The target is a DUF4946 domain-containing protein from Pseudomonas aeruginosa.

Target sequence: RASEASDVEQLGSRQLATKLGPGGEKEASIELLSLKMMEEESVEIDGQFQSVFDVVQSGYRKAGLGSRCTTPIRSNLGGLASLETHCRISQGNEVLLTQIVAMALGQRAMYSLVYTASPANSVVYRQSYLRTRASLVLR

Starting nanobody, numbered sequentially along the chain: QVQLVESGGGLVRTGGSLRLSCAASGSNFEIFLVKWYRQAPGLQREWIATIFIFGRTKYASSVEGRFTGSRENEETVYLYLNNLEPEDTAVYYCEVYLGIFLFHYWGQGTQVTVSS

A model of the two together, with the target as the first chain:
């Protein structure tokens, strides 16, 4: 079952970059979550990715939103092997936002890098997401 | 502990206006989206507005053109209620989804009363 926001914040850290338009309106965000993992836990990336993905999908459904995501592909996040999916979030026939979710397991933390954008701005800031994904140094 | 507080309700004459606010505290996650509902005595809870992270807003037909939602900052959303009618009398609730994991919270409600 999904943890409350306060529980997640006690287990790790969060960094956010906000992309603003000419009038100061938020157009996209890039967010890194780091969640501490216990050394004795046996965790594999495919299972962990699926668990997190299911929680997020349940959240969208509770909000009355649809979500369609690509089959996860293998990629690299900050030097770690990662899984990455691309999602479109909609209400009825209207796509409201897009997300790219990348997740990797380090030695003592789970990392998630999330790019969220309005549909009109999805391509505009994608290179910034890609540069962030490549430039991070994660353990 | 996340705490969600609605405020801004009160008593107002027909034709008047109020500004409701929905504020989340106790978390560093930003509001991803907010849904506003209202419930009059003896009636089912009615969805009236949704405010999304990037400023997109949607309204129920019963309030479109009179109510306007806006995002104040990462933790606070407003709902402006204009041209109020006695039929708008209800307890108004916000339902908040926080962060990319969409952690889900309800507020306690704020009473709006519109007199003739």
């Amino acid at each position: 079952r999904a943890s409350e926001a306060s529980d997640v914040e006690q287990l790790g850290s969060r960094q956010l970059a906000t992309k603003l338009g000419p009038g100061g309106e938020k157009e996209a965000s890039i967010e890194l979550l780091s969640l501490k993992m216990m050394e004795e836990e046996s965790v594999e990336i495919d299972g962990q990715f699926q668990s997190v993905f299911d929680v997020v999908q349940s959240g969208y459904r509770k909000a009355g939103l649809g979500s369609r995501c690509t089959t996860p592909i293998r990629s690299n996040l900050g030097g770690l092997a990662s899984l990455e999916t691309h999602c479109r979030i909609s209400q009825g026939n209207e796509v409201l936002l897009t997300q790219i979710v990348a997740m990797a397991l380090g030695q003592r933390a789970m990392y998630s890098l999330v790019y969220t954008a309005s549909p009109a701005n999805s391509v505009v800031y994608r290179q910034s997401y890609l540069r962030t994904r490549a430039s991070l140094v994660l353990r | 502990q996340v705490q969600l507080v609605e405020s801004g309700g009160g008593l107002v004459r027909t034709g008047g206006s109020l500004r409701l606010s929905c504020a989340a505290s106790g978390s560093n996650f930003e509001i991803f989206l907010v849904k506003w509902y209202r419930q009059a005595p003896g009636l089912q809870r009615e969805w009236i507005a949704t405010i999304f992270i990037f400023g997109r807003t949607k309204y129920a037909s019963s309030v479109e053109g009179r109510f306007t939602g806006s995002r104040e900052n990462e933790e606070t959303v407003y709902l402006y209620l204009n041209n109020l009618e006695p039929e708008d009398t209800a307890v108004y609730y916000c339902e908040v989804y926080l962060g990319i994991f969409l952690f889900h919270y309800w507020g306690q409600g704020t009473q709006v009363t519109v007199s003739s």

All structures and effects on binding here are computational predictions, not measurements.

Problem: In the binder, CDR1's N28 makes backbone hydrogen bonds to target E9 and R14. In CDR3, Y97 hydrogen-bonds to the backbone of target K62 and A63, and I100 touches target L33 and V114. Predict the consequence of N28I/Y97F/I100F for target engagement.

Solution: Probably stronger engagement, and this variant becomes the parent sequence. F100 additionally reaches target F53, V56 and V101, I28 rests against target S13, and F97 keeps its packing without the hydrogen bonds. Better filling of a hydrophobic pocket may help, though no mutation is tested alone.

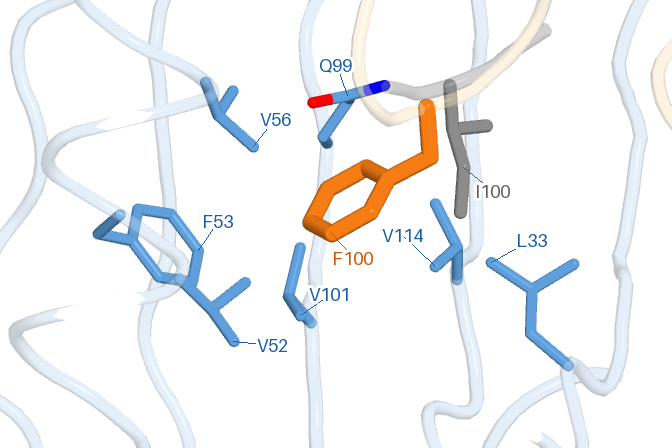
I100F, with the old side chain gray, the new one orange, and target residues including L33, V56 and V114 blue. These views use one predicted model apiece and draw its polar contacts as dashes; the discussion ignores those that don't recur across predictions.

Problem: In CDR2, F52 touches target L65 and L96, and F54 nestles among target K26, E27, A28, L97, T116 and A117. CDR3's L102 meets target G59 and Y60. How does F52M/F54T/L102R affect recognition?

Solution: Predicted recognition suffers greatly, so the parent sequence stays. No reliable pose emerges, perhaps because two rings are lost and a charge enters a packed site.

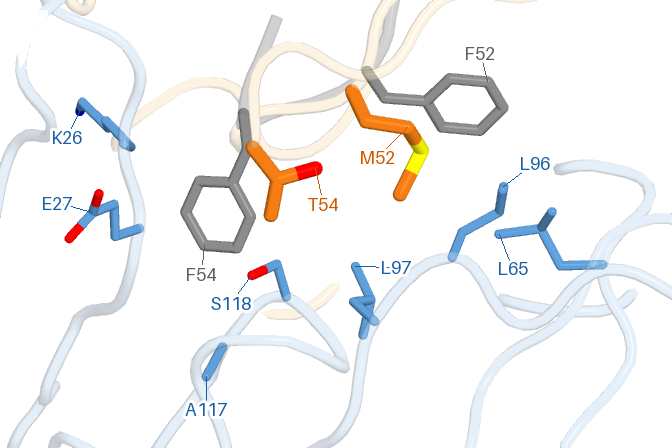
F54T and F52M near target K26, L65, L96 and L97.

Problem: CDR1's F32 lies against target Y60 and L97, F97 against target K62 and A63, and L102 against target G59 and Y60. What is the expected affinity change for F32Q/F97L/L102Y?

Solution: A large predicted decrease. The binder cannot be placed with confidence, so lost aromatic packing and crowding at position 102 are only possibilities.

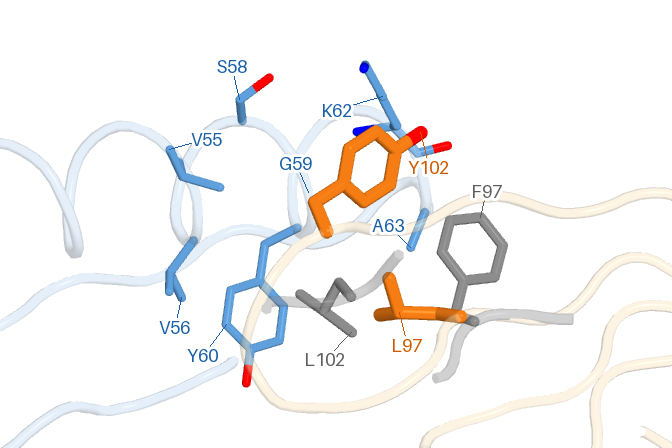
L102Y and F97L, laid onto the parent's pose, beside target G59, Y60, K62 and A63.

Problem: Binder I28 contacts target S13 and R14, CDR2's I53 touches target L97, and binder F97 meets target K62 and A63. Does I28N/I53E/F97Y make the binder stickier?

Solution: No, it is predicted to be less sticky. E53 gains a salt bridge to target K26 and Y97 regains its hydrogen bonds, but both isoleucines' packing is gone. The added polar contacts apparently do not repay that loss.

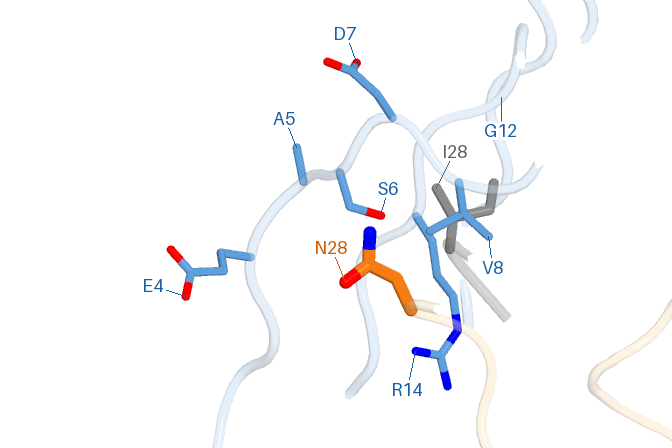
I28N near target V8, G12 and R14.

Problem: Binder K35 in CDR1 hydrogen-bonds to the backbone of target A63, while K58 in CDR2 bonds to target Q91 and pairs with target E94. If built, would K35S/K58G beat the parent sequence at binding?

Solution: Probably not; it would fall far short. No dependable complex is predicted. Serine and glycine are presumably too short to reach the lysines' partners.

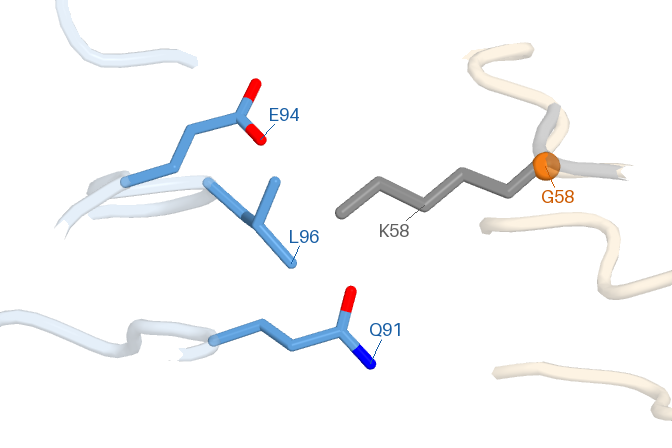
K58G, laid onto the parent's pose, with target Q91, E94 and L96.

Problem: Binder F32 and L102 both touch target Y60, and also target L97 and G59 respectively. Predict the consequence of F32R/L102V for engagement.

Solution: Probably much weaker engagement. The pose is uncertain, but arginine may be costly to bury here, and valine has less reach than leucine.

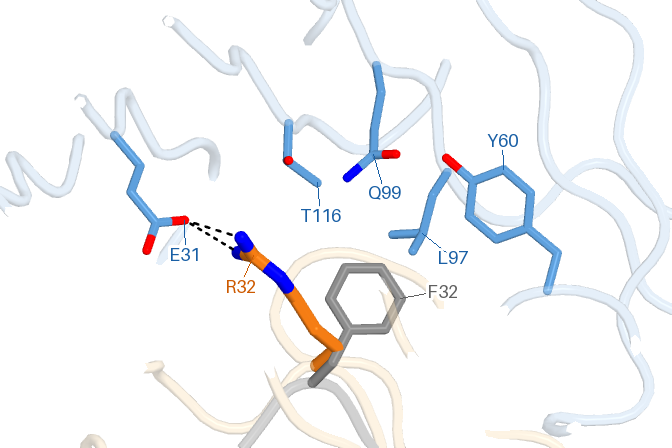
F32R near target E31, Y60 and L97.

Problem: CDR1's G26 has no steady contact, CDR2's R56 forms a salt bridge with target E94, and binder F100 fills the pocket around target L33, V56 and V114. What does G26K/R56H/F100L do to recognition?

Solution: Modelled recognition suffers badly. K26 only grazes target E9, and H56 only brushes target E94 and L96. L100 retains just target V56 and V114, suggesting an underfilled pocket.

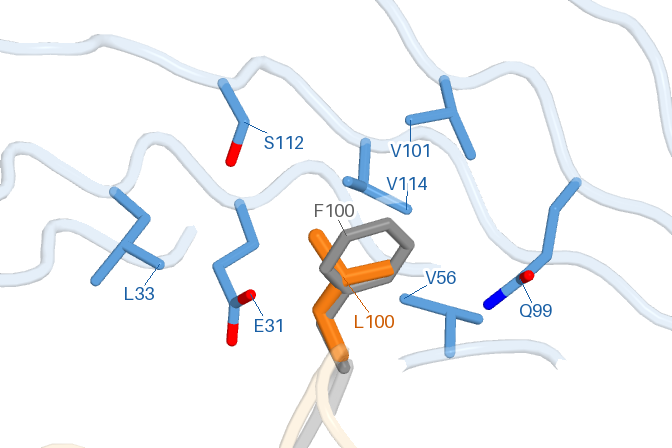
F100L among target L33, V56, V101 and V114.

Problem: Binder K58 bonds to target Q91 and E94, and binder F100 touches target L33, F53, V56, V101 and V114. What affinity change is expected for K58H/F100Y?

Solution: A predicted decrease. H58 hydrogen-bonds to both partners but lacks the salt bridge, while Y100 exchanges target F53 for Q99. Either the lost charge or a hydroxyl in a greasy pocket could be responsible.

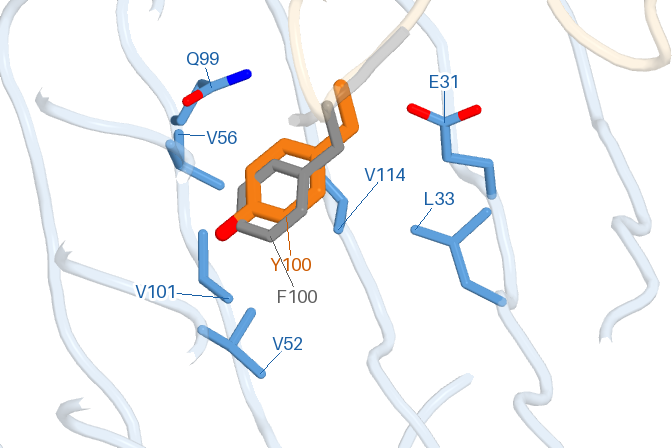
F100Y among target L33, V56, Q99 and V114.

Problem: Binder F54 sits between target K26–A28 and L97, T116 and A117, while binder F97 rests on target K62 and A63. Does F54W/F97L make the binder stickier?

Solution: No, far less sticky by prediction, with no trustworthy pose. Tryptophan may fit its site less well, and leucine may cover the target helix less fully than a flat ring.

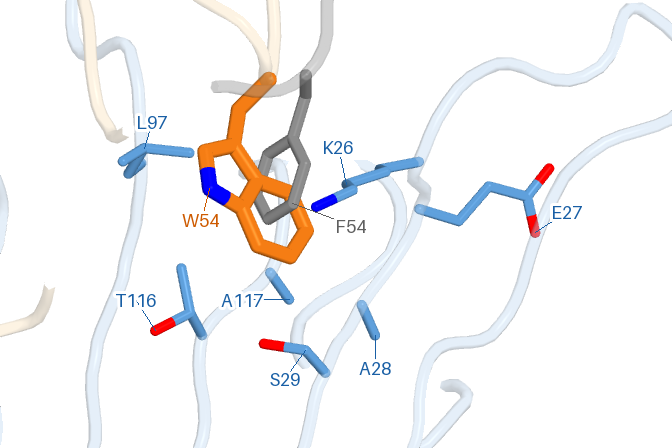
F54W near target K26, A28, L97 and T116.

Problem: Binder L33 in CDR1 touches target A63, and binder F54 occupies the site around target A28 and T116. Would L33T/F54I outbind the parent sequence?

Solution: Probably not; it would trail by a wide margin. Its placement is unresolved. Both replacements are smaller and branch close to the backbone, which may spoil the packing.

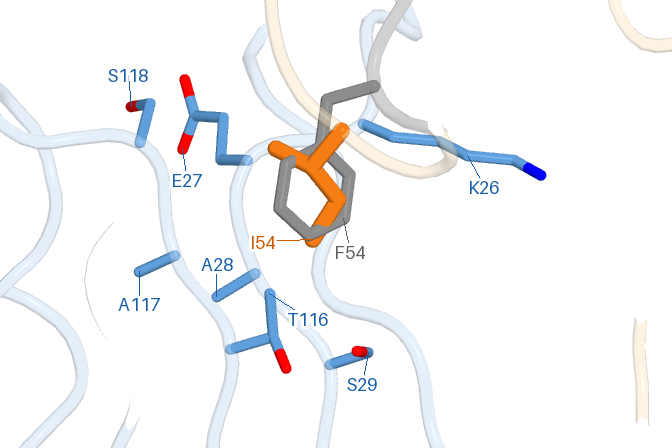
F54I near target K26, A28, T116 and A117.

Problem: In CDR3, F101 touches target L35 and V52, while F103 has no lasting contact. Predict the consequence of F101L/F103L for engagement.

Solution: Probably stronger engagement, making this the new parent sequence. L101 meets target V8 and L103 meets target A5, while binder V2 and I28 gain contacts with target E9 and G12 respectively. A smaller residue at 103 may settle more easily against the target's N-terminal helix, though the two mutations' effects are not separated.

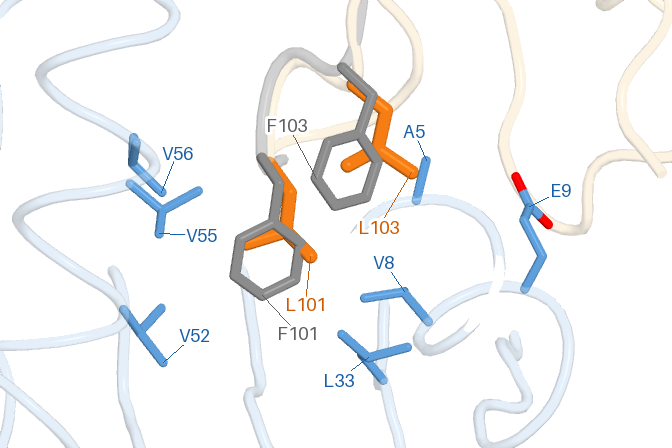
F101L and F103L with target A5, V8, E9 and V52.

Problem: Binder F54 contacts target K26–A28, L97, T116 and A117, while CDR3's L98 only skims target E9. How does F54L/L98Y affect recognition?

Solution: Predicted recognition falls sharply, and the model settles on no clear pose. Leucine may not replace the ring's broad packing, or tyrosine may crowd CDR3.

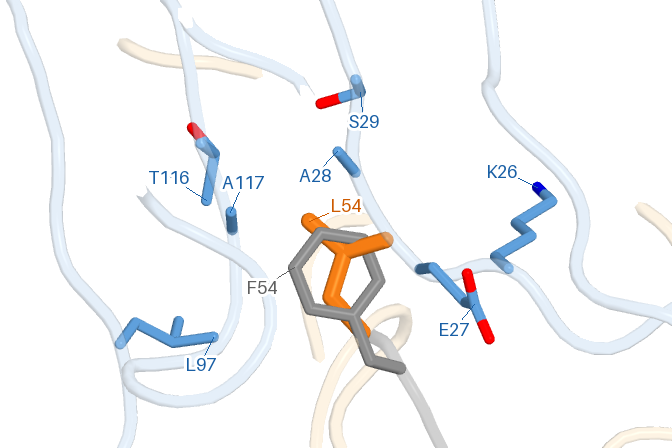
F54L near target K26, A28, L97 and T116.

Problem: In CDR1, S27 hydrogen-bonds to target E9 and E30 pairs with target K26, which also lines the site holding binder F54. What is the expected affinity change for S27I/E30S/F54Y?

Solution: A large computed decrease, and no clear binding mode appears. Isoleucine cannot supply serine's hydrogen bond, serine lacks glutamate's charge, and tyrosine's hydroxyl may not fit. Any of these could contribute.

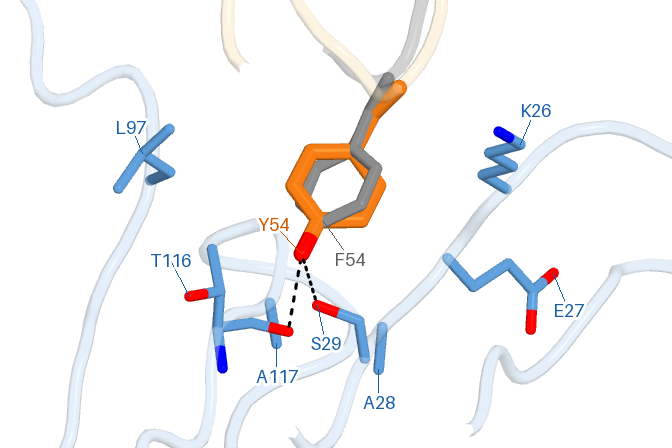
F54Y near target K26, A28, L97 and T116.

Problem: Binder F54 lies against target K26–A28, L97, T116 and A117, and CDR3's Y105 makes glancing contact with target A5 and E9. Does F54W/Y105D make the binder stickier?

Solution: No, it is predicted to be far less sticky. W54 stays in the site, trading target E27 for S29, while D105 finds no lasting partner. Binder I28, I53 and K58 lose contacts with target G12, L97 and Q91 respectively. The larger ring may displace its neighbours, although the aspartate could also be responsible.

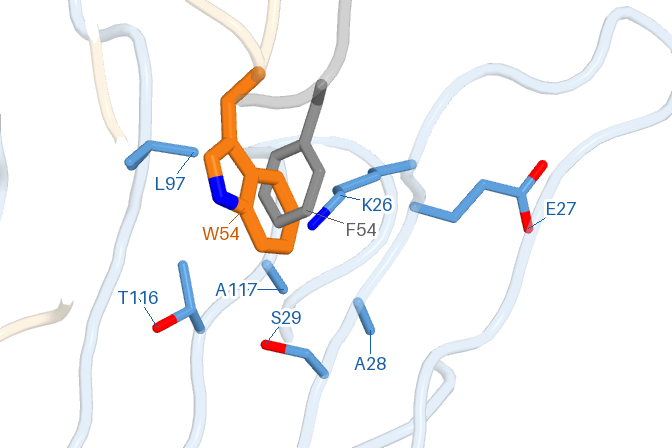
F54W among target K26, A28, S29, L97 and T116.

Problem: Binder I28 lies along target G12, S13 and R14, with backbone hydrogen bonds to target E9 and R14. Binder R56 pairs with target E94. If built, would I28N/R56T beat the parent sequence at binding?

Solution: Probably not; it would fall short. N28 keeps only the bond to target R14, and T56 hardly reaches target L96. Asparagine seems to pack less well here than isoleucine, and threonine gives up the salt bridge with little in return.

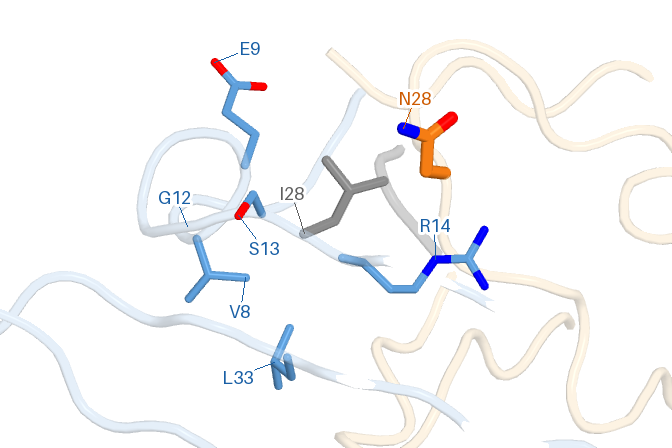
I28N beside target E9, G12, S13 and R14.

Problem: Binder R56 forms its salt bridge with target E94, and binder F100 touches target L33, V56 and V114. Predict the consequence of R56L/F100L for engagement.

Solution: Probably weaker engagement. L56 rests on target L96, while L100 meets target E31 and V114 but loses target L33 and V56. An underfilled pocket is again plausible, though the mutation at 56 may share the blame.

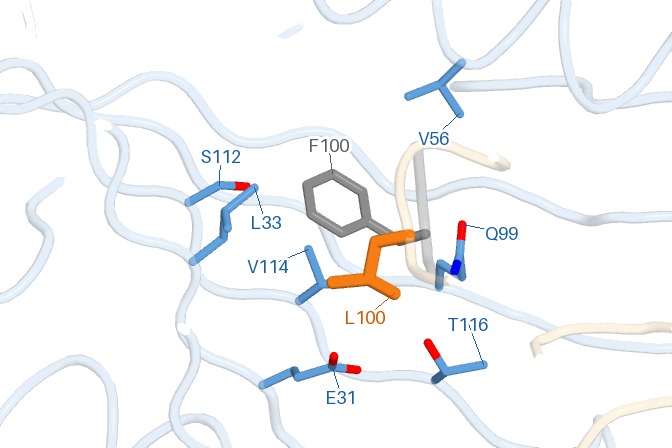
F100L among target E31, L33, V56 and V114.

Problem: Binder R56 pairs with target E94, binder F97 covers target K62 and A63, and binder F100 sits among target L33, V56 and V114. Could you explain the effect of R56Y/F97W/F100K on recognition?

Solution: Recognition is predicted to suffer severely. Y56 meets target L96, and W97 retains only target A63. K100 forms a salt bridge with target E31 and touches target V114 and T116, leaving target L33 and V56. The new charge pair may be a poor exchange for hydrophobic burial, but the other mutations could also matter.

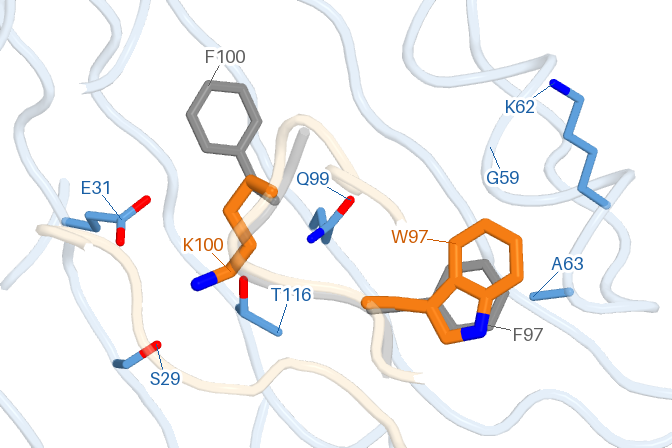
F100K and F97W near target E31, K62, A63 and T116.

Problem: Binder R56 makes a salt bridge with target E94, and binder L101 touches target V8. What affinity change is expected for R56I/L101F?

Solution: A predicted increase, and this variant becomes the parent sequence. I56 lies against target L96 and L97, and the restored F101 spans target V8 and V52. Binder F100 also gains target V52 and V101. The added hydrophobic packing seems to outweigh the lost salt bridge, though neither mutation can be credited alone.

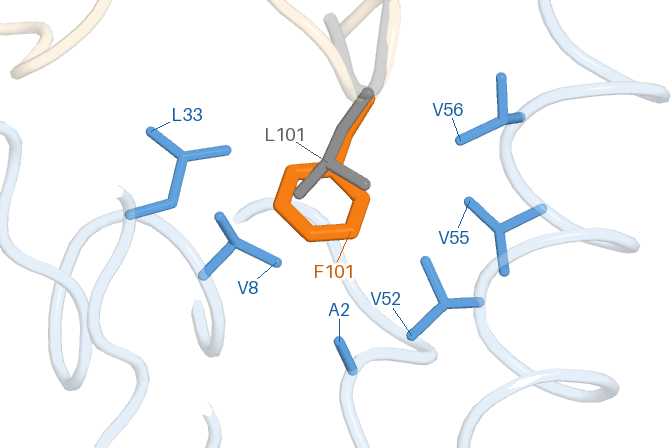
L101F near target V8, L33, V52 and V56.

The best design overall carries N28I/R56I/Y97F/I100F/F103L. It is predicted to bind far better than the starting nanobody, with a confidently modelled interface.

Final sequence: QVQLVESGGGLVRTGGSLRLSCAASGSIFEIFLVKWYRQAPGLQREWIATIFIFGITKYASSVEGRFTGSRENEETVYLYLNNLEPEDTAVYYCEVFLGFFLLHYWGQGTQVTVSS

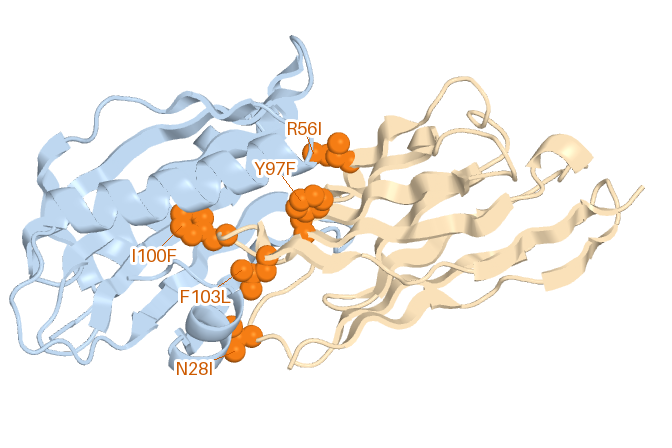
The final complex, with the target pale blue, the binder pale orange, and side chains that differ from the start as orange spheres.

The predictions favor a largely hydrophobic binder surface. In CDR3, they favor phenylalanine at 100 for the pocket formed by target L33, V52, V56, V101 and V114. Binder F101 and L103 reach the target's N-terminal helix, while binder F32, L33, F97 and L102 cover the helix from target G59 to A63. In CDR2, F54 occupies the site around target A28 and T116, and nonpolar residues at 52, 53 and 56 cover target L96 and L97. Isoleucine at binder position 28 appears to suit target G12 and S13.

The favored design also keeps polar contacts from binder S27, E30, K35 and K58 to target E9, R14, the A63 backbone and E94 respectively. The predictions argue against replacing binder F54, putting leucine, tyrosine or lysine at 100, changing F32 and L102 together, shortening both K35 and K58, or trading hydrophobic packing for a new salt bridge. Because every variant combines mutations, these preferences at single positions remain inferences.